Interviewer: The target is a SWIM-type domain-containing protein from Agaricineae fungi, and the binder is a 63-residue minibinder.

Target sequence: MPAEELLALASATIQTIDPSASFITDEVLASLSAILPEKLVIAALDLIDRRNVIHYVTPWGHTEYEVLGSTETGANIILGESPSSYSVLLDIQTSPVPYSCSCPAFLHSVLRLESHIMCKHILAALIARQMNMSIIRPTSVDELAALFIRQFPTKAETPRE

Starting binder: SKERIFKYYFDVGGEEFIKDLKNIKDKKIKKRLKKKVLELLKEEISDEQRKYFEKFKKEVLKN

The predicted pose of the binder on its target:
């Protein structure tokens, strides 16, 4: 099936989710799993349940998601060697897909190999948006600048400090 | 992938993004932002992207 048709089916399936529901139904899970790998769907739902989908908003309509990875918080030392935090943009007018994620799977599997139509972070953001299960954070000017800087990481000169 | 992210900020934020960022209070963040924009301007970007970042540099990062 062409990727555009799979995207349309996934979008339509997500739109069937009741925005007031606390969980997706078995029917929705089965429908998504027919379009996307079941492990991807389960991983996306886990991110939502862990409250790892953060929605940054500004008054003028800039909207950006941050999705924290599945690595355990606190298990590493406070600074962590490689904290899993990924920037997600939805509804952008780009090809081949109308979204972006800063994670390696998006670059390699979605953009380069075209073996997948989305990563788990994109799916988590799409479902959390539909169900109103993201953490909404009004964004200060300093935070907006930090989000922009993060979208274009520099070489490892200043990895996280 | 940089083109995807840049297109979003350009298409959605545009002038409002520039207006908001003029009020950055944290000088360390402003310096990092300036460095990032200068790096992007060294890359192969479209004329429209270059014009936007030049305006961004002029309006947001002049100090």
């Amino acid at each position: 099936m062409p990727a555009e048709e799979l995207l349309a089916l996934a979008s339509a399936t997500i739109q069937t989710i009741d925005p007031s529901a606390s969980f997706i139904t078995d029917e929705v899970l089965a429908s998504l799993s027919a379009i996307l790998p079941e492990k991807l769907v389960i991983a996306a739902l886990d991110l939502i349940d862990r409250r790892n989908v953060i929605h940054y908003v500004t008054p003028w309509g800039h909207t950006e998601y941050e999705v924290l990875g599945s690595t355990e918080t606190g298990a590493n030392i406070i600074l962590g060697e490689s904290p899993s935090s990924y920037s997600v943009l939805l509804d952008i007018q780009t090809s081949p897909v109308p979204y972006s994620c800063s994670c390696p799977a998006f670059l390699h599997s979605v953009l380069r190999l075209e073996s997948h139509i989305m990563c788990k972070h994109i799916l988590a953001a799409l479902i959390a948006r539909q169900m109103n299960m993201s953490i909404i954070r009004p964004t200060s000017v300093d935070e907006l600048a930090a989000l922009f800087i993060r979208q274009f990481p520099t070489k490892a000169e200043t990895p996280r400090e | 992938s940089k083109e995807r992210i840049f297109k979003y900020y350009f298409d959605v934020g545009g002038e409002e993004f520039i207006k908001d960022l003029k009020n950055i209070k944290d000088k360390k963040i402003k310096k990092r932002l300036k460095k990032k924009v200068l790096e992007l301007l060294k890359e192969e970007i479209s004329d429209e992207q270059r014009k936007y970042f030049e305006k961004f540099k002029k309006e947001v990062l002049k100090n």

What does the site look like?

Designer: It spans a target helix bearing Val141, Asp142 and Phe148, the loop after it with Phe152, and strands and loops around Trp60, His62 and Thr94. All structures and outcomes here are computed, with nothing measured in a lab.

Interviewer: How does p.Asp26Tyr affect affinity?

Designer: Binder Asp26, in a loop, hydrogen-bonds through its backbone to target Asp142. Predicted affinity decreases. No reliable pose emerges, so I can only infer that aspartate helps shape the loop.

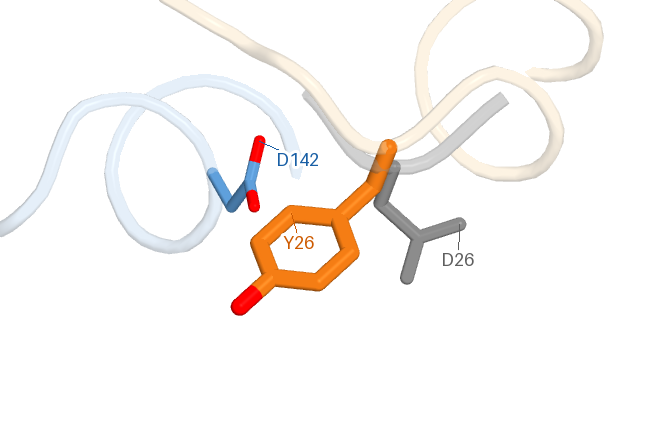
The p.Asp26Tyr variant on the earlier pose, with the old side chain gray, the new one orange and target Asp142 blue. These views use one predicted model apiece and draw its polar contacts as dashes; the text goes by what most predictions agree on, which may be fewer bonds.

Interviewer: Would ordering p.Val37Ile give me a better binder?

Designer: Val37, in binder helix 3, only grazes target Phe148. Expect an equivalent binder, so the starting design remains the current lead. Isoleucine rests against that ring, but the extra contact apparently adds little.

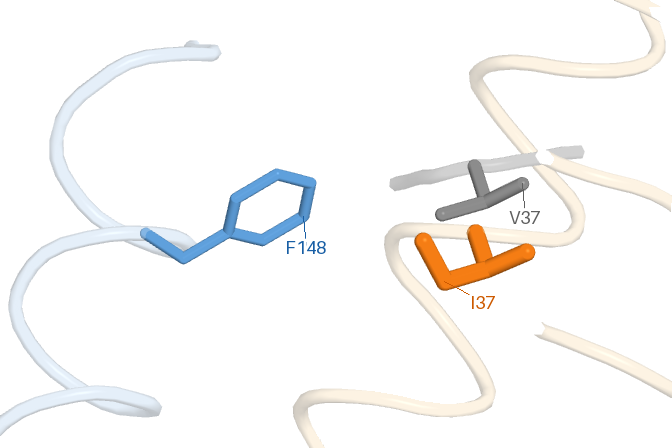
The p.Val37Ile mutation beside target Phe148.

Interviewer: Does p.Arg4Tyr undermine what the current lead does well?

Designer: From binder helix 1, Arg4 touches target Phe106 and Leu111 and hydrogen-bonds to Thr94 and the backbone of Ser95, Val97 and Tyr99. Yes, predicted binding suffers. The pose is uncertain; tyrosine probably cannot replace arginine's array of hydrogen-bond donors.

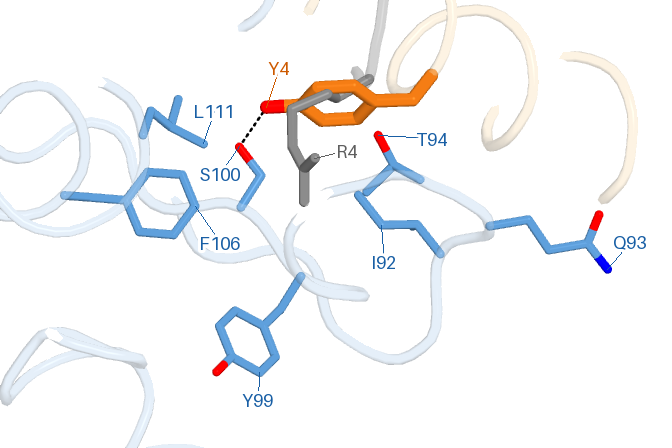
The p.Arg4Tyr mutation among target Thr94, Tyr99, Phe106 and Leu111.

Interviewer: Would p.Lys25Tyr with p.Lys36Ile be preferred over the current lead?

Designer: The binder's loop Lys25 bonds through its backbone to target Asp142. Its helix 3 Lys36 touches target Phe152 and Thr154, hydrogen-bonding to the former's backbone. No, the current lead is predicted to bind better. There is no dependable pose, and neither mutation can be blamed alone.

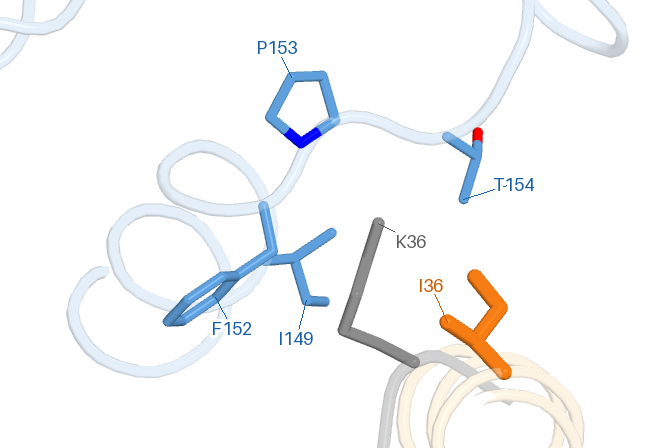
The p.Lys36Ile mutation on the earlier pose, near target Ile149, Phe152 and Thr154.

Interviewer: Evaluate p.Leu40Tyr.

Designer: Leu40, in binder helix 3, lies against target Phe152. Computed affinity falls. The binder cannot be placed with confidence; perhaps the larger, hydroxyl-bearing ring crowds this hydrophobic spot.

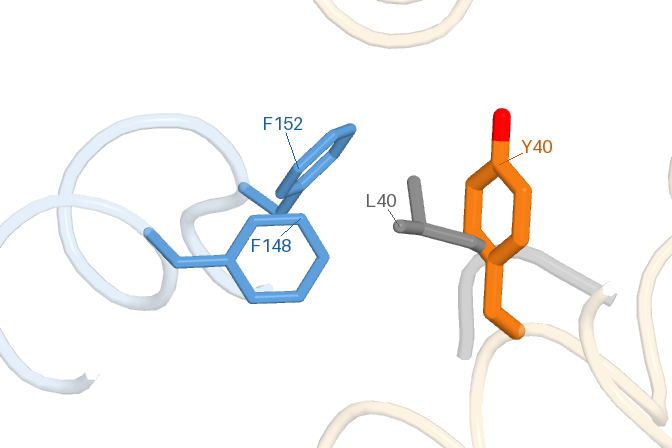
The p.Leu40Tyr mutation beside target Phe148 and Phe152.

Interviewer: Would p.Tyr8Leu be a better one to order?

Designer: Tyr8, in binder helix 1, contacts target His62, Leu89 and Ile92 and hydrogen-bonds to the Thr63 backbone. No, the prediction is a worse binder. Its pose is unresolved, but leucine lacks both ring and hydroxyl, which likely suit this partly polar patch.

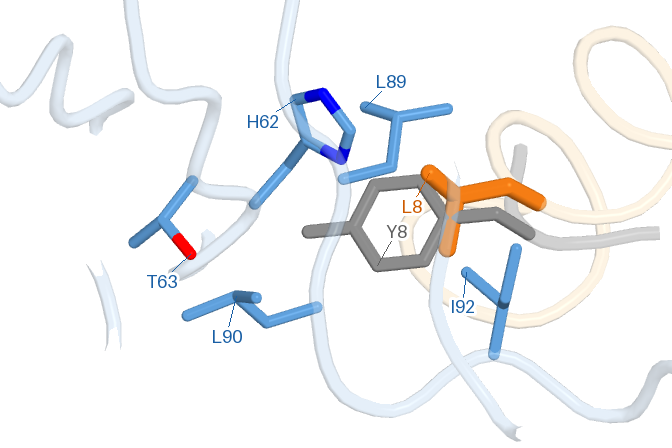
The p.Tyr8Leu mutation among target His62, Thr63, Leu89 and Ile92.

Interviewer: Does p.Phe6Leu with p.Phe56Met undermine the current lead?

Designer: Phe6, in binder helix 1, brushes target Phe152, while Phe56, in binder helix 4, has no lasting target contact. No, the pair improves predicted binding, and this variant becomes the current lead. Leu6 now sits against target Phe152 and Met56 against target Phe148. Flexible side chains may fit those rings better, though the credit cannot be divided. Meanwhile, binder Asp20 trades its hydrogen bond to target Trp60 for contact with Val141.

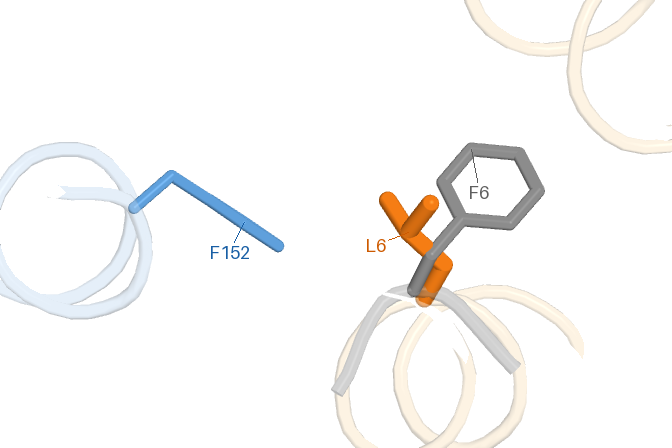
The p.Phe6Leu mutation beside target Phe152.

Interviewer: Would p.Ile29Tyr be preferred for engaging the target?

Designer: Ile29, in binder helix 3, touches target Asp142. No, modelled binding favors the current lead. Tyrosine also reaches target Ala146, but the pose shifts, parting binder Arg4 from target Leu111 and binder Ile5 from target Leu89. Its bulk may lever the binder out of position.

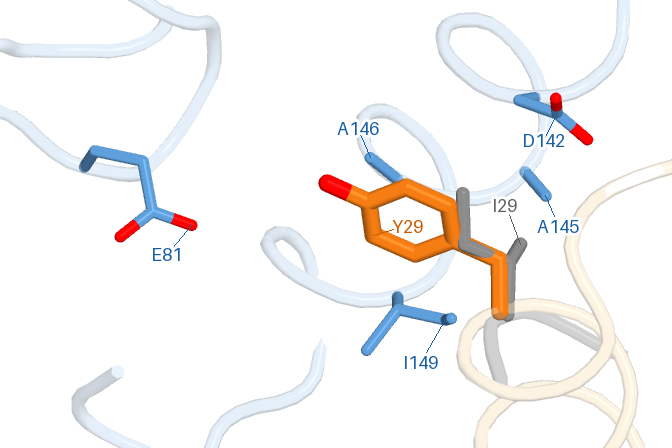
The p.Ile29Tyr mutation near target Asp142, Ala145 and Ala146.

Interviewer: What does p.Asp20Glu do to affinity?

Designer: Asp20, in binder helix 2, touches target Val141. Predicted affinity rises sharply, and the mutation joins the current lead. Glutamate keeps that contact and reaches target Trp60, while binder Ile24 gains contact with target Asp142. The charge is unchanged, so the extra methylene's reach probably explains the gain.

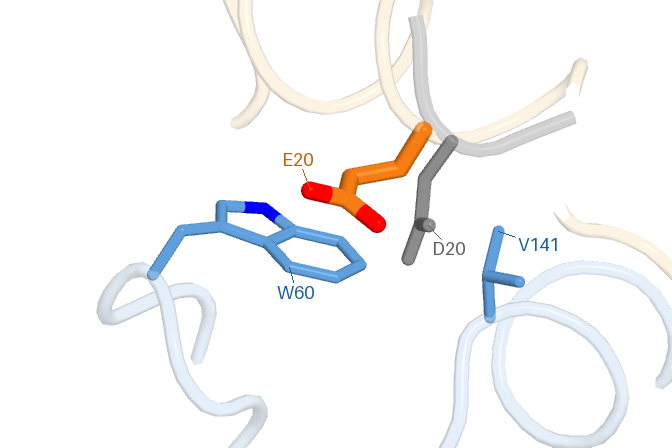
The p.Asp20Glu mutation beside target Trp60 and Val141.

Interviewer: Would ordering p.Lys2Pro with p.Val12Thr get me a better binder?

Designer: In binder helix 1, Lys2 rests on target Phe152 and Val12 skims target His62. No, the prediction is an equivalent binder, so neither is kept. Proline retains the contact and threonine hydrogen-bonds to target His62. Losses elsewhere, such as binder Leu40 leaving target Phe148, may offset that bond.

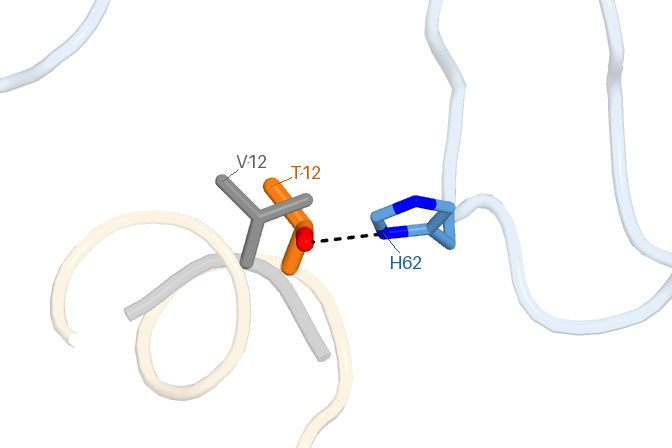
The p.Val12Thr mutation beside target His62.

Interviewer: Does p.Arg4Trp with p.Met56Trp compromise what already works?

Designer: Binder Arg4 hydrogen-bonds to target Thr94 and nearby backbone, and binder Met56 meets target Phe148. Yes, predicted binding suffers badly. Trp56 still meets that ring, but Trp4 merely touches target Thr94. The lost hydrogen bonds are a plausible cause, although added bulk at binder position 56 may contribute.

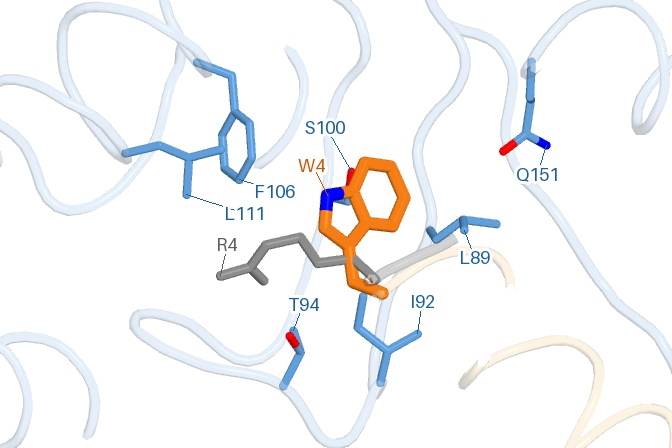
The p.Arg4Trp mutation near target Thr94, Ser100 and Phe106.

Interviewer: Would you prefer p.Phe17Glu with p.Lys25Asp to the current lead?

Designer: Phe17, in binder helix 2, covers target Val141, Leu144 and Phe148, and binder Lys25 makes its backbone bond to target Asp142. No, the current lead is expected to bind far better. No trustworthy pose appears. Burying a carboxylate in a hydrophobic patch could be costly, as could placing another near target Asp142.

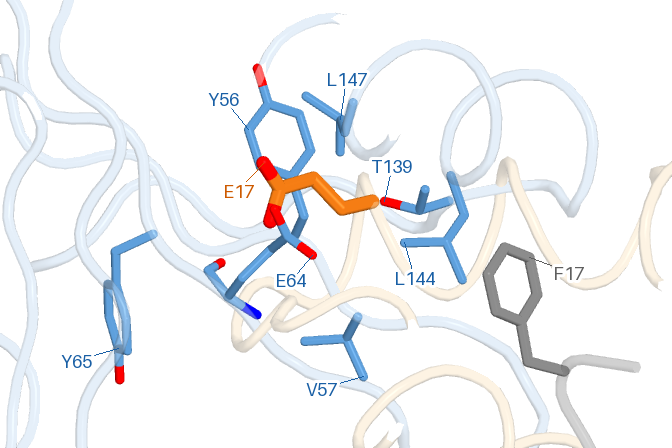
The p.Phe17Glu mutation on the earlier pose, with target Glu64, Leu144 and Leu147.

Interviewer: Assess the affinity of p.Lys2Pro with p.Asp26Ser.

Designer: Binder Lys2 touches target Phe152, and the backbone of binder Asp26 bonds to target Asp142. Computed affinity drops steeply. Both interactions survive, and although binder Ile24 leaves target Asp142, the contacts hardly explain the size. Proline's tolerance alongside p.Val12Thr casts suspicion on serine without isolating it.

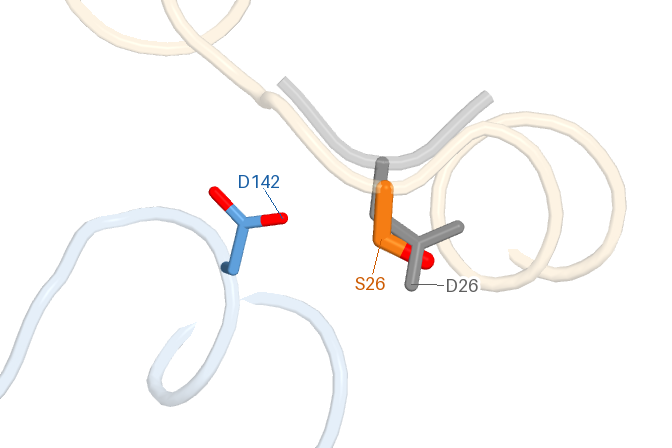
The p.Asp26Ser mutation beside target Asp142.

Interviewer: Would ordering p.Phe17Val with p.Asp26Tyr improve on what I have?

Designer: Binder Phe17 lies across target Val141, Leu144 and Phe148, while binder Asp26 links the loop to target Asp142. No, expect a far worse binder. No convincing pose forms. Valine may underfill the patch, but p.Asp26Tyr is unfavorable alone in the starting design, so valine's share is unknown.

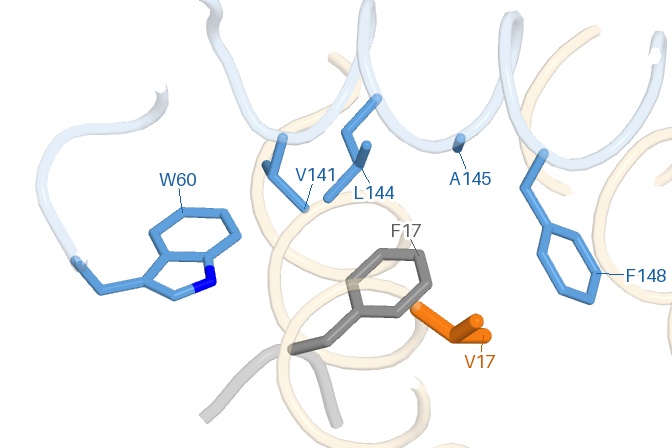
The p.Phe17Val mutation on the earlier pose, near target Val141, Leu144 and Phe148.

Interviewer: Does p.Arg4Lys with p.Glu16Leu undercut the current lead?

Designer: Binder Arg4 bonds to target Thr94, Val97 and Tyr99, and Glu16, in binder helix 2, leans on target Trp60. Yes, severely, according to the prediction. The binder docks differently, with Lys4 disengaged and Leu16 against target His62, Leu89 and Phe148. Positive charge alone may not replace arginine, or the new leucine may favor a competing pose.

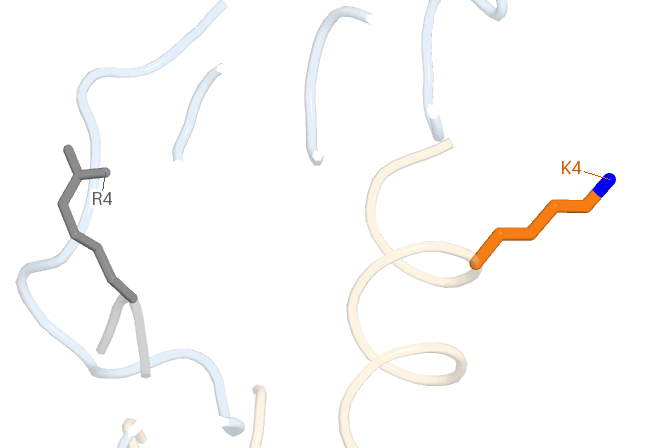
The p.Arg4Lys mutation with the old binder laid onto the new pose and no target residue close enough to draw.

Interviewer: Would p.Glu20Asp with p.Lys35Glu be the preferred variant?

Designer: Binder Glu20 spans target Trp60 and Val141, while Lys35, in binder helix 3, now has no consistent target contact. No, the current lead has far stronger predicted binding. Asp20 loses target Trp60, and Glu35 stays disengaged. Reversing the earlier lengthening probably explains much of this, though the charge swap may also matter.

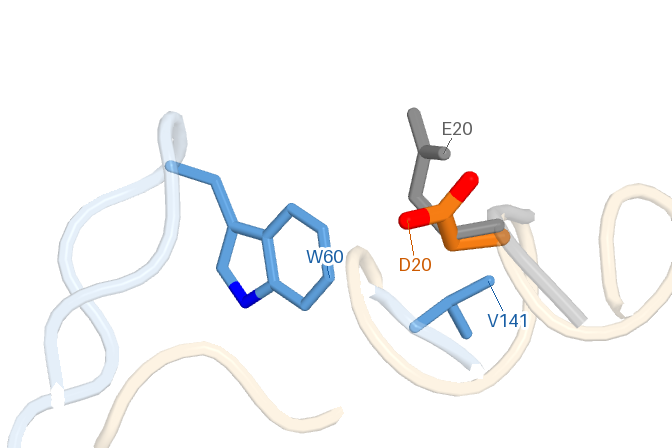
The p.Glu20Asp mutation beside target Trp60 and Val141.

Interviewer: How does p.Ile5Lys with p.Glu16Arg affect affinity?

Designer: Ile5, in binder helix 1, contacts target Leu89, Gln151 and Phe152, and binder Glu16 touches target Trp60. Modelled affinity decreases. In a different pose, Lys5 meets target Leu107, while Arg16 touches target Leu89 and bonds to the Thr63 backbone. Lysine may be ill-suited to isoleucine's largely nonpolar niche, but neither mutation is isolated.

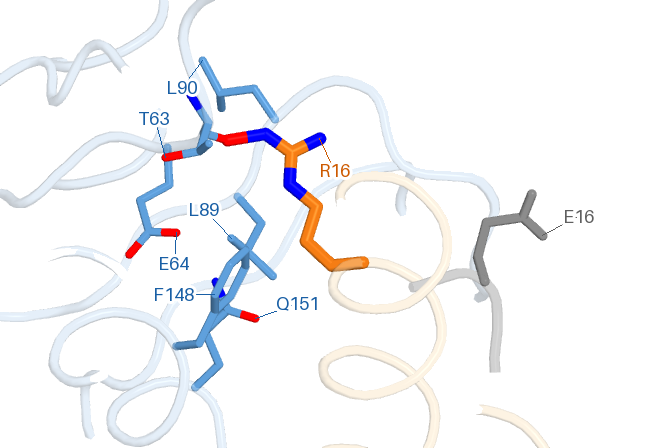
The p.Glu16Arg mutation near target Thr63 and Leu89, with the old binder laid onto the new pose.

Interviewer: Would ordering p.Tyr9Ile give me a better binder?

Designer: Tyr9, in binder helix 1, touches target His62 and Phe148 and hydrogen-bonds to Glu64. No, the prediction is a much worse binder. Isoleucine contacts target Phe148 and Phe152 but loses both polar partners, and binder Lys7 leaves target Gln93 and Thr94. Tyrosine seems to bridge polar and aromatic surfaces in a way isoleucine cannot.

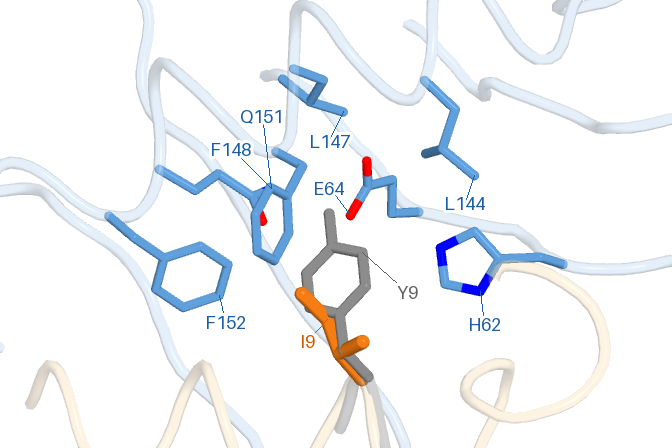
The p.Tyr9Ile mutation among target His62, Glu64, Phe148 and Phe152.

Interviewer: Which design comes out best overall?

Designer: The one carrying p.Phe6Leu, p.Asp20Glu and p.Phe56Met. Its interface is confidently modelled, and it is predicted to bind far better than the start.

Final sequence: SKERILKYYFDVGGEEFIKELKNIKDKKIKKRLKKKVLELLKEEISDEQRKYFEKMKKEVLKN

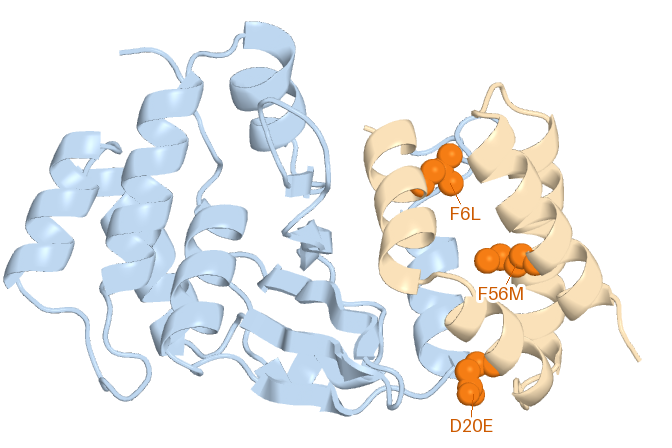
The final complex, with the target pale blue, the binder pale orange and side chains that differ from the start as orange spheres.

Interviewer: What does this target want from a binder?

Designer: In binder helix 1, the predictions favor arginine at position 4, bonding to target Thr94 and nearby backbone, and tyrosines at 8 and 9, combining ring contacts with hydrogen bonds around target His62. At binder position 20, they strongly favor glutamate over aspartate, apparently for its reach to target Trp60.

They also favor fitted hydrophobic side chains around target Phe148 and Phe152: binder Leu6 and Met56 as a pair, Leu40, and probably Phe17. Binder Asp26 seems worth keeping in the loop by target Asp142, even though it bonds through its backbone.

They argue against bulky tyrosine at binder positions 26, 29 and 40, and against trading helix 1's hydrogen bonds for hydrophobic contact. More tentatively, since the evidence comes from paired mutations, they discourage replacing binder Glu16 or putting charge at positions 5 and 17.